# Mutating an antibody Fv against a SpoU-type methyltransferase

The target was a bacterial tRNA/rRNA methyltransferase SpoU type domain-containing protein.

Target sequence: MVACAAMRSHVNLSHIVRTCGCFGISRVIACGAAGLHGRIARDGGLTVGLDVHRSLPPVLDRLRAEGFQLVGLEQTTHAERLFSFAFVPKTVLVVGNERTGLETDVLSRLDRVAEIPMAGLPHSLNAATSAAIAIYEYCRQHPAEGGVP

Starting Fv, with heavy chain (HC) and light chain (LC) each numbered sequentially: VH: QVQLQQSGPRLVRPSQTLSLTCAISGDSITSSGTRWSWIRQSPSRGLEWLGRTLYGSGAANDYAVSVKSRITVNPDTSRNQFTLQLNSVTPEDTALYYCAREVALEKGKLSWTFDYWGQGTLVTVSS VL: QSALTQPASVSGSPGQSITISCTGTSSDIGSGFGVNWYQQHPDKAPKVLLYEVSKRPSGVSSRFSGSKSGNTASLTISGLQAEDQADYHCSSYAPLRVWVFGGGTKLTVL

The two are predicted to dock like this:
Amino acid sequence: MVACAAMRSHVNLSHIVRTCGCFGISRVIACGAAGLHGRIARDGGLTVGLDVHRSLPPVLDRLRAEGFQLVGLEQTTHAERLFSFAFVPKTVLVVGNERTGLETDVLSRLDRVAEIPMAGLPHSLNAATSAAIAIYEYCRQHPAEGGVP
Amino acid sequence: QVQLQQSGPRLVRPSQTLSLTCAISGDSITSSGTRWSWIRQSPSRGLEWLGRTLYGSGAANDYAVSVKSRITVNPDTSRNQFTLQLNSVTPEDTALYYCAREVALEKGKLSWTFDYWGQGTLVTVSS
Amino acid sequence: QSALTQPASVSGSPGQSITISCTGTSSDIGSGFGVNWYQQHPDKAPKVLLYEVSKRPSGVSSRFSGSKSGNTASLTISGLQAEDQADYHCSSYAPLRVWVFGGGTKLTVL
């Protein structure tokens, strides 16, 4: 499952939904005035359950109570590197806004943080690219939950 | 200036419930990005984090595995305070108990620390 | 017992440098989460000395420095002074939003 902070544009959310569709991830949580570009999301917009909420913190508390481990994607000092990160099957990947990252109230709720060493600058496209890389790695580790055959 | 003032009994009998209160001044228990913890200290185990509460839904609390079956941390937003309840105490629960505020010292980063502590309450568990 | 291992005591003379070790596991110190150090004088609550391995809060002397390698974090105090005599505690944030502490180290300034 993927949970997204409010994105600056629908392009990134649409790419994330498309990626989830491709890898069989069935649910995406979005915040704020979320919408999809159908030409970008394609069949992912029809096969992925998109739940829209006002803010992440209450949703994250509920998901953790349901047994999900909350994993943030963020470049921070001493975050765990994705290539050695061991996901549990019940994982929520939490993706931040490209410019502001994850807000303090979201950060306070995370169980773990994974980072992807990148050469580029933080952009809105980087959020969707980061999510895609993390979704692929999760599915590599847990092909039964969704993933690459 | 943030201050944490502790109160509660200093002597508790075995099998009873240890109950302590931490009153907050200079900040709000509902402040964005804050977490509120209980930590105890004994000569044999040193510092031991017990649990915390976050403002929000009732599913926001975390507890150390060693006490998870016996502990409750309750926020009281109307009084700007939070409490520790530790059930079924034994003499091994004798310790100096602290409340503390958790914050990320750098906004937007994973820089969690305990920046303000209560004065400490030495609780003795004996008959 | 605490999950992090510190020496029970260390000593040094004024002006010397000393190092206090804190050894954990790949699940705490080695997991990439932050490591903090707290200074505690007798009958006082602990005070933040270092956070995120090596960062100093405002008001903490540059004589205090920190490092980490693998599952071991280190606090170094250079130019040792009498007021540095205290207990020093390491802590690691760990997966599932928990804290793990060391057993503490008593520093004696001779």
């Amino acid at each position: 499952m993927v949970a997204c902070a409010a994105m600056r544009s629908h392009v990134n959310l649409s790419h994330i939904v498309r990626t989830c569709g491709c890898f069989g991830i069935s649910r995406v949580i979005a915040c704020g005035a979320a919408g999809l570009h159908g030409r970008i999301a394609r069949d992912g917009g029809l096969t992925v359950g998109l739940d829209v909420h006002r803010s992440l913190p209450p949703v994250l508390d509920r998901l953790r109570a349901e047994g999900f481990q909350l994993v943030g994607l963020e470049q921070t000092t001493h975050a765990e590197r994705l290539f050695s990160f061991a996901f549990v099957p019940k994982t929520v990947l939490v993706v931040g806004n490209e410019r502001t990252g994850l807000e303090t109230d979201v950060l306070s709720r995370l169980d773990r943080v994974a980072e992807i060493p990148m050469a580029g600058l933080p952009h809105s496209l980087n959020a969707a690219t980061s999510a895609a890389i993390a979704i692929y790695e999760y599915c590599r580790q847990h092909p039964a939950e969704g993933g690459v055959p | 200036q943030v201050q944490l003032q502790q109160s509660g009994p200093r002597l508790v009998r075995p099998s009873q419930t240890l109950s302590l209160t931490c009153a907050i001044s200079g900040d709000s228990i509902t402040s964005s990005g804050t977490r509120w913890s209980w930590i105890r200290q004994s000569p044999s185990r040193g510092l031991e984090w017990l649990g915390r509460t976050l403002y929000g839904s009732g599913a926001a609390n975390d507890y150390a595995v060693s006490v998870k079956s016996r502990i409750t941390v309750n926020p009281d937003t109307s009084r700007n305070q939070f409490t520790l309840q530790l059930n079924s105490v034994t003499p091994e629960d004798t310790a100096l108990y602290y409340c503390a505020r958790e914050v990320a010292l750098e906004k937007g980063k994973l820089s969690w620390t305990f920046d303000y502590w209560g004065q400490g309450t030495l609780v003795t568990v004996s008959s | 017992q605490s999950a992090l291992t510190q020496p029970a005591s260390v000593s040094g003379s004024p002006g010397q440098s000393i190092t206090i070790s804190c050894t954990g596991t790949s699940s705490d110190i080695g997991s990439g989460f932050g490591v903090n150090w707290y200074q505690q004088h007798p009958d006082k609550a602990p005070k933040v000395l270092l956070y995120e391995v090596s960062k100093r809060p405002s008001g903490v002397s540059s004589r205090f420095s920190g490092s980490k390698s693998g599952n071991t974090a280190s606090l170094t105090i250079s130019g040792l002074q009498a007021e540095d005599q205290a207990d020093y505690h390491c802590s690691s944030y760990a997966p599932l939003r928990v804290w793990v502490f060391g057993g503490g180290t008593k520093l004696t300034v001779l």

All structures and binding effects described here were computed, and experiments would be needed to confirm them.

1. The first design combined HC S32G and HC S57I, replacing serines that hydrogen-bonded to target Asp105 and Asp61, respectively. The pair was predicted to impair binding severely, and the starting design was kept. No reliable pose emerged. Isoleucine cannot replace a hydroxyl as partner to a carboxylate, which may have contributed, but the mutations were not tested separately.

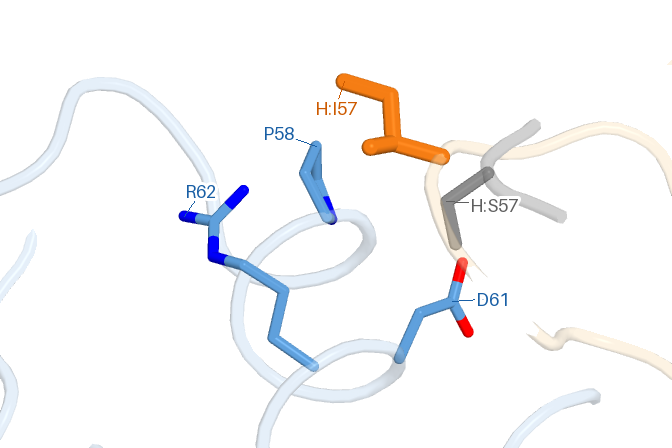
HC S57I near target Pro58, Asp61 and Arg62, with the old side chain gray, the new one orange and target residues blue. Dashes in these pictures mark polar contacts in a single prediction; only those that persist from model to model count as bonds in the text.

2. HC A60L enlarged an alanine that grazed target Asp61, while LC E52G removed a side chain lightly touching target Thr77 and His78. Predicted binding was greatly impaired, so both were dropped. The Fv could not be placed with confidence, a result that such faint original contacts did not explain.

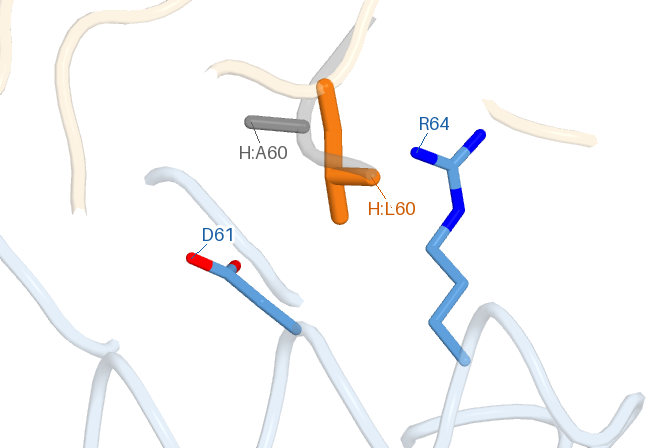
HC A60L beside target Asp61 and Arg64.

3. HC K109E reversed a charge at the edge of target Leu107. It came with LC L96I, at a leucine that packed against target Gln69 and Asp111 and shared a backbone hydrogen bond with the latter. Together they were predicted to impair binding sharply and were discarded. The new contacts were uncertain. Isoleucine branches closer to the backbone and might have disturbed that bond, although the charge reversal could also have been responsible.

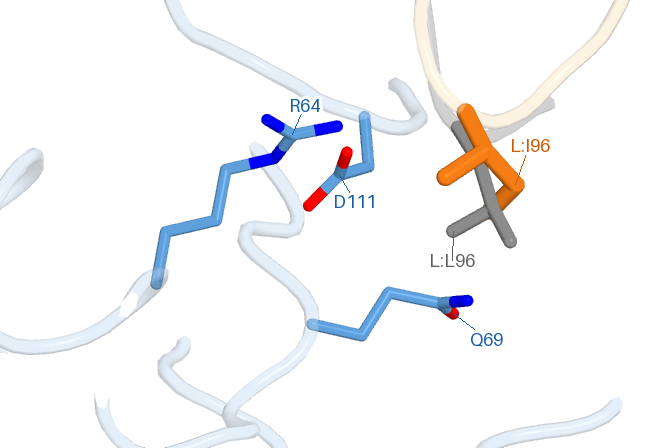
LC L96I with target Arg64, Gln69 and Asp111.

4. The next design carried LC Y93S and LC R97Q. The tyrosine had no consistent target contact, whereas the arginine lay against target Arg64, Arg109 and Leu110 and hydrogen-bonded to the Arg109 backbone. A large impairment of binding was predicted, and neither mutation was retained. No dependable complex was obtained. Glutamine would have removed a like-charge pairing with target Arg64, but arginine's reach and hydrogen bonding may have mattered more.

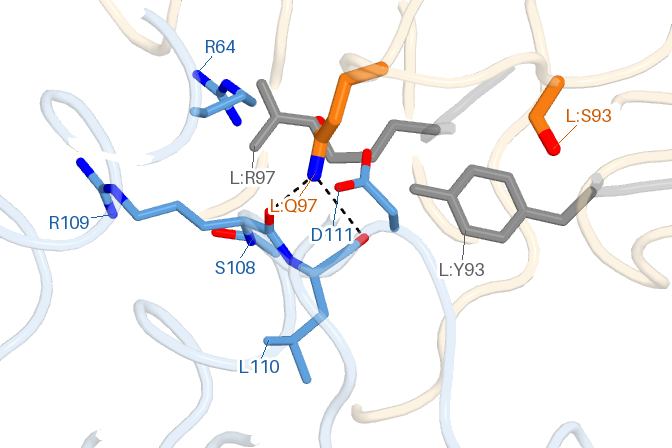
LC R97Q and LC Y93S with target Arg64 and Ser108 through Asp111.

5. HC A59R replaced an alanine that brushed target Ala65, and LC G32Y replaced a glycine whose backbone hydrogen-bonded to that of target Ala79. This design was predicted to impair binding heavily and was set aside. Its binding mode was unresolved. The arginine might have been repelled by target Arg62 and Arg64, or the aromatic ring might have fitted poorly.

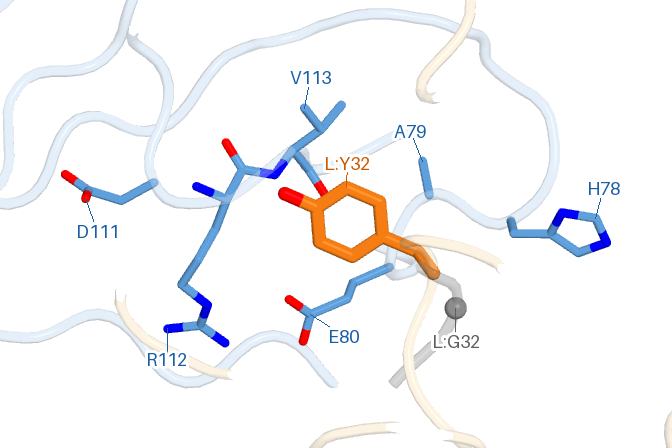
LC G32Y, overlaid on the earlier design's pose, with target His78 through Glu80 and Asp111 through Val113.

6. HC L54I, LC E52A and LC Y93V were made together. The leucine rested on target Arg109, the glutamate skimmed target Thr77 and His78, and the tyrosine made no steady contact. Computed binding was far poorer, leaving the starting Fv as the best design so far. Without a trustworthy pose, altered packing on target Arg109 could not be distinguished from effects within the antibody's own loops.

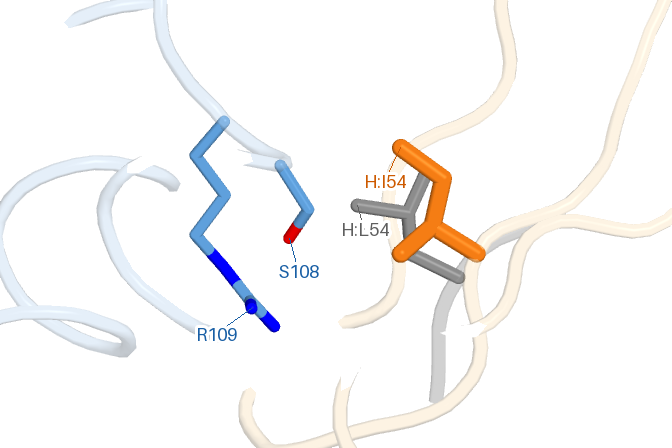
HC L54I next to target Ser108 and Arg109.

7. LC S31Y changed a serine in marginal contact with target His78 and Glu80, and LC R97W changed the arginine lying against target Arg64, Arg109 and Leu110. The combination was predicted to impair binding greatly and was not kept. The Fv had no well-defined placement. A rigid indole may have been unable to reproduce the flexible arginine's hydrogen bond to the target backbone.

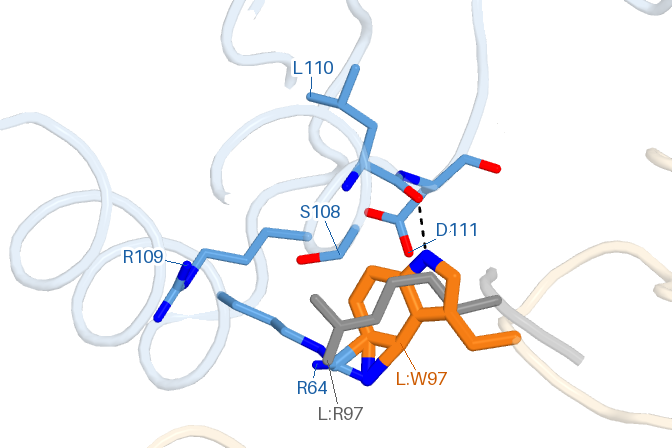
LC R97W with target Arg64 and Ser108 through Asp111.

8. HC L54V shortened the leucine on target Arg109, while HC A60G removed a methyl group near target Asp61. The prediction was a severe impairment of binding, and both were abandoned. No convincing pose was found. Valine, like isoleucine, branches at the beta carbon and might have packed poorly along the arginine, though glycine could also have loosened the loop.

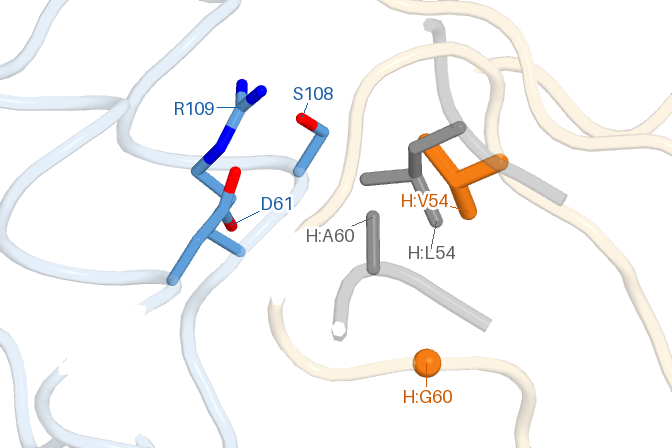
HC L54V and HC A60G with target Asp61, Ser108 and Arg109.

9. This design joined HC R35S, HC A59Y and HC W112Q. The arginine and tryptophan both packed against target Ser108, the arginine also hydrogen-bonding to its backbone, and the alanine just reached target Ala65. Binding was predicted to be strongly impaired, so the starting design stood. New contacts could not be assigned, but replacing both large side chains around target Ser108 was a plausible cause.

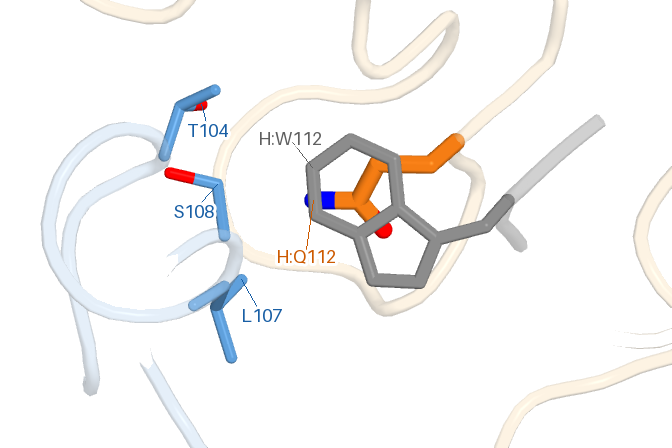
HC W112Q near target Thr104, Leu107 and Ser108.

10. HC S32A accompanied LC G32E and LC F33Y. The serine hydrogen-bonded to target Asp105, the glycine bonded to the backbone of target Ala79, and the phenylalanine leaned on target Arg112. These mutations were predicted to improve binding, giving a new best design so far. LC Tyr33 kept the packing on target Arg112, added packing on Glu80, and hydrogen-bonded to Glu80 and the Val113 backbone. LC Glu32 lay against target His78 and Ala79 without the backbone bond, and HC Ala32 only grazed target Thr104 and Asp105. Elsewhere, LC Glu52 gained a hydrogen bond to target His78, while LC Val53 and HC Leu110 lost their packing on target His78 and Thr76, respectively. Tyrosine's hydroxyl, which can both donate and accept hydrogen bonds, offered a likely explanation, although its contribution was not isolated.

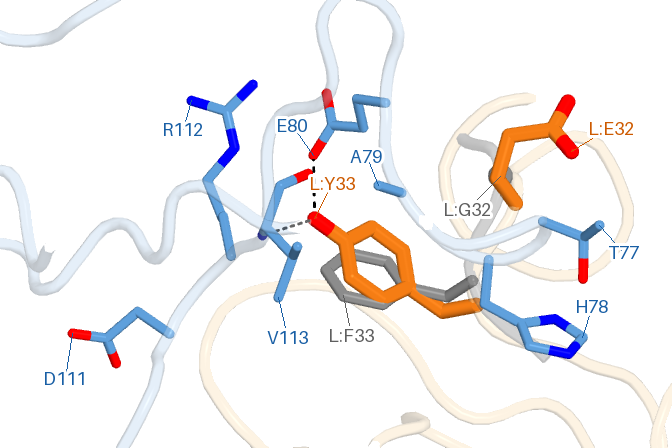
LC F33Y and LC G32E with target Thr77 through Glu80 and Asp111 through Val113.

11. HC L54Y, HC A59R and HC G108F were added to design 10. There the leucine packed against target Ser108 and Arg109, while the alanine and glycine lightly touched target Asp61 and Leu107, respectively. The additions were predicted to impair binding drastically and were rejected. The complex could not be modelled reliably. Each mutation added bulk, so crowding was one possible reason.

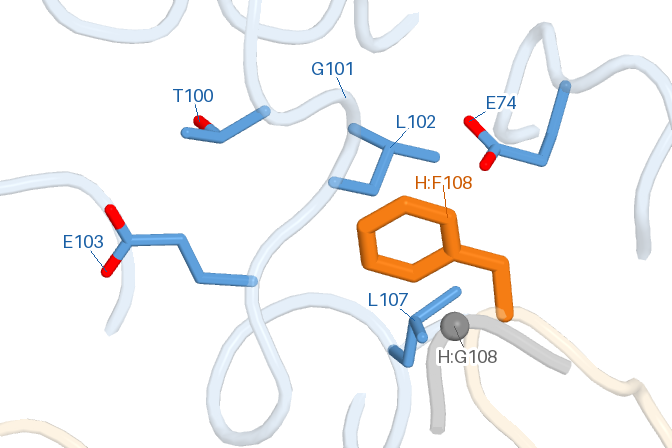
HC G108F, superimposed on the earlier design's pose, with target Glu74, Thr100 through Glu103, and Leu107.

12. LC E52T, LC L96N and LC R97H replaced residues that packed against and hydrogen-bonded to target His78, Asp111 and Arg109, respectively. Predicted binding fell far below that of design 10, which was retained. No credible pose remained. As in designs 3, 4 and 7, disturbing the leucine–arginine pair may have loosened its hold on the backbone of target Arg109 through Asp111.

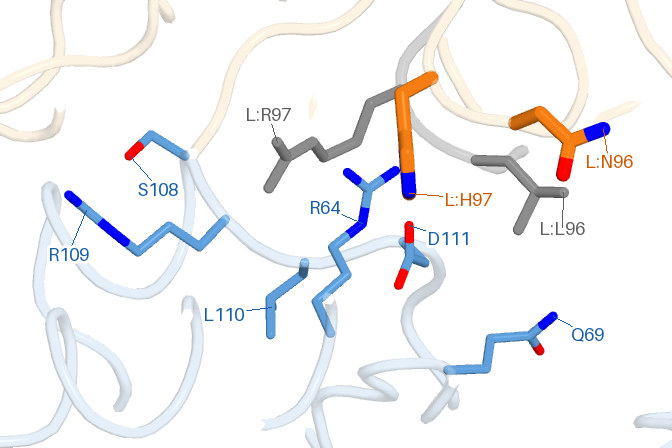
LC R97H and LC L96N, laid onto the earlier design's pose, with target Arg64, Gln69 and Ser108 through Asp111.

13. HC W112F shrank the ring resting on target Ser108, and LC Y33F removed the hydroxyl bonded to target Glu80 and Val113. The two were predicted to impair binding severely, and neither was carried forward. The resulting interface was uncertain. The missing hydroxyl probably mattered, but the starting Fv had adopted a pose with LC Phe33, suggesting that losing the tryptophan contributed too.

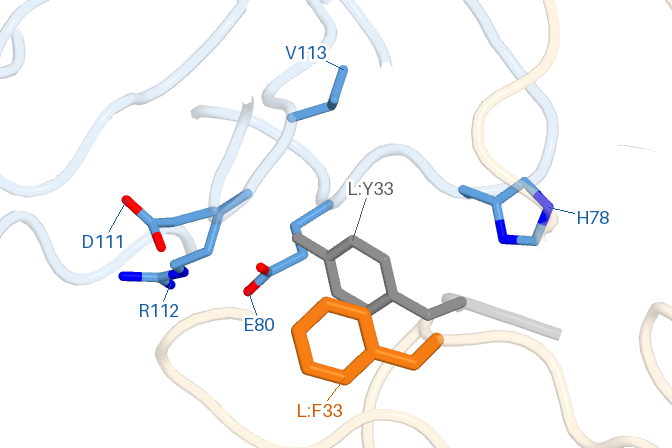
LC Y33F with target His78, Glu80 and Asp111 through Val113.

14. HC A32S restored serine where alanine brushed target Thr104 and Asp105. Alongside it, LC Y33L and LC P95S replaced residues packed against target Arg112, the tyrosine also bonding to target Glu80 and Val113. This set was predicted to impair binding, so design 10 remained the best design so far. HC Ser32 regained its hydrogen bond to target Asp105, but LC Leu33 packed only on target His78, and LC Ser95 made no stable contact. HC Lys109 and HC Leu110 gained contacts around target Thr76 and Thr77, while LC Glu32 and LC Leu96 lost packing on target His78 and Gln69, respectively. The gains apparently failed to offset the losses around target Glu80 and Arg112.

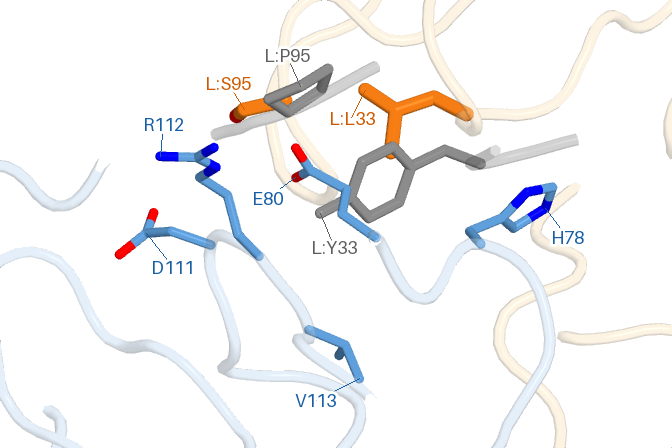
LC Y33L and LC P95S with target His78, Glu80 and Asp111 through Val113.

15. HC A32D replaced the alanine near target Thr104 and Asp105, and LC E32G removed the glutamate packed against target His78 and Ala79. Binding was predicted to improve over design 10, and both mutations were kept. HC Asp32 sat close to the like-charged target Asp105, while LC Gly32 only skimmed target His78 and Ala79. LC Leu96 gained packing on target Arg112, but HC Gly33 lost its backbone hydrogen bond to target Asp105, and LC Glu52 lost its bond and packing with target His78. These mostly unfavorable-looking changes did not explain the improvement.

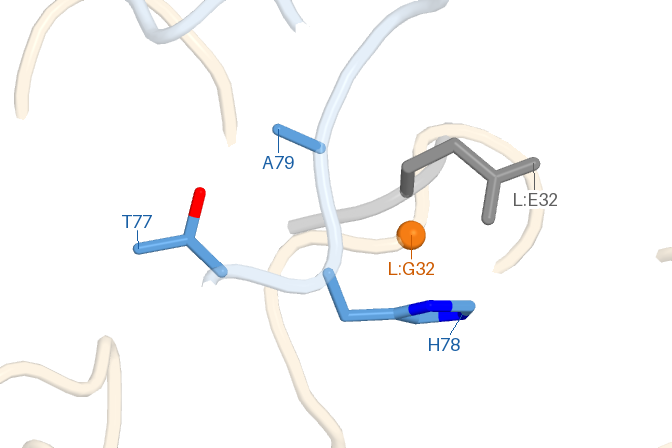
LC E32G beside target Thr77, His78 and Ala79.

Design 15 was the best overall and was predicted to improve binding greatly over the starting Fv. Because LC Gly32 had been restored, it differed from the start only by HC S32D and LC F33Y.

Final sequence: VH: QVQLQQSGPRLVRPSQTLSLTCAISGDSITSDGTRWSWIRQSPSRGLEWLGRTLYGSGAANDYAVSVKSRITVNPDTSRNQFTLQLNSVTPEDTALYYCAREVALEKGKLSWTFDYWGQGTLVTVSS VL: QSALTQPASVSGSPGQSITISCTGTSSDIGSGYGVNWYQQHPDKAPKVLLYEVSKRPSGVSSRFSGSKSGNTASLTISGLQAEDQADYHCSSYAPLRVWVFGGGTKLTVL

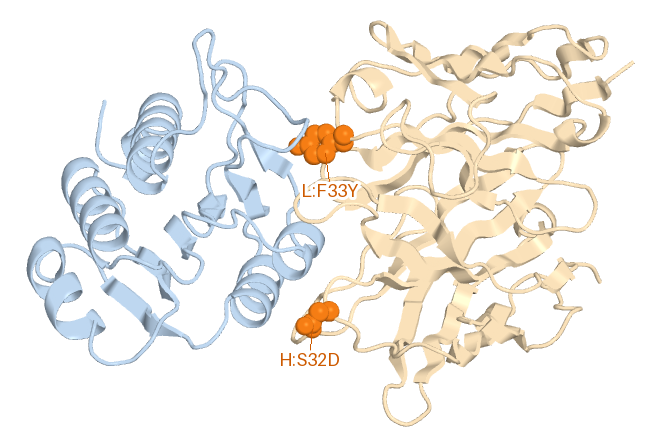
The final complex, with the target pale blue, the binder pale orange and side chains that differ from the start shown as orange spheres.

The predictions favored a binder that gripped target Ser108 through Val113 by combining side-chain packing with hydrogen bonds to the target backbone. At LC position 33 they favored tyrosine, whose ring lay on target Arg112 while its hydroxyl reached Glu80 and Val113. They also favored keeping the aliphatic LC Leu96 against target Gln69, Asp111 and Arg112, and the long hydrogen-bond donor LC Arg97 at the target Arg109 backbone, despite nearby positive charge. HC Arg35 and the large aromatic HC Trp112 covered target Ser108, HC Leu54 and HC Leu110 supplied packing on target Arg109 and Val113, and HC Asp62 formed a salt bridge with target Arg64.

Position 32 was more permissive in both chains, with alanine or aspartate in HC and glutamate or glycine in LC appearing in improved designs. The predictions disfavored designs that added bulk at HC positions 59 and 60 or replaced HC Leu54, HC Trp112, LC Leu96 or LC Arg97, even conservatively. Since every design changed several residues, these preferences for individual positions remained inferences.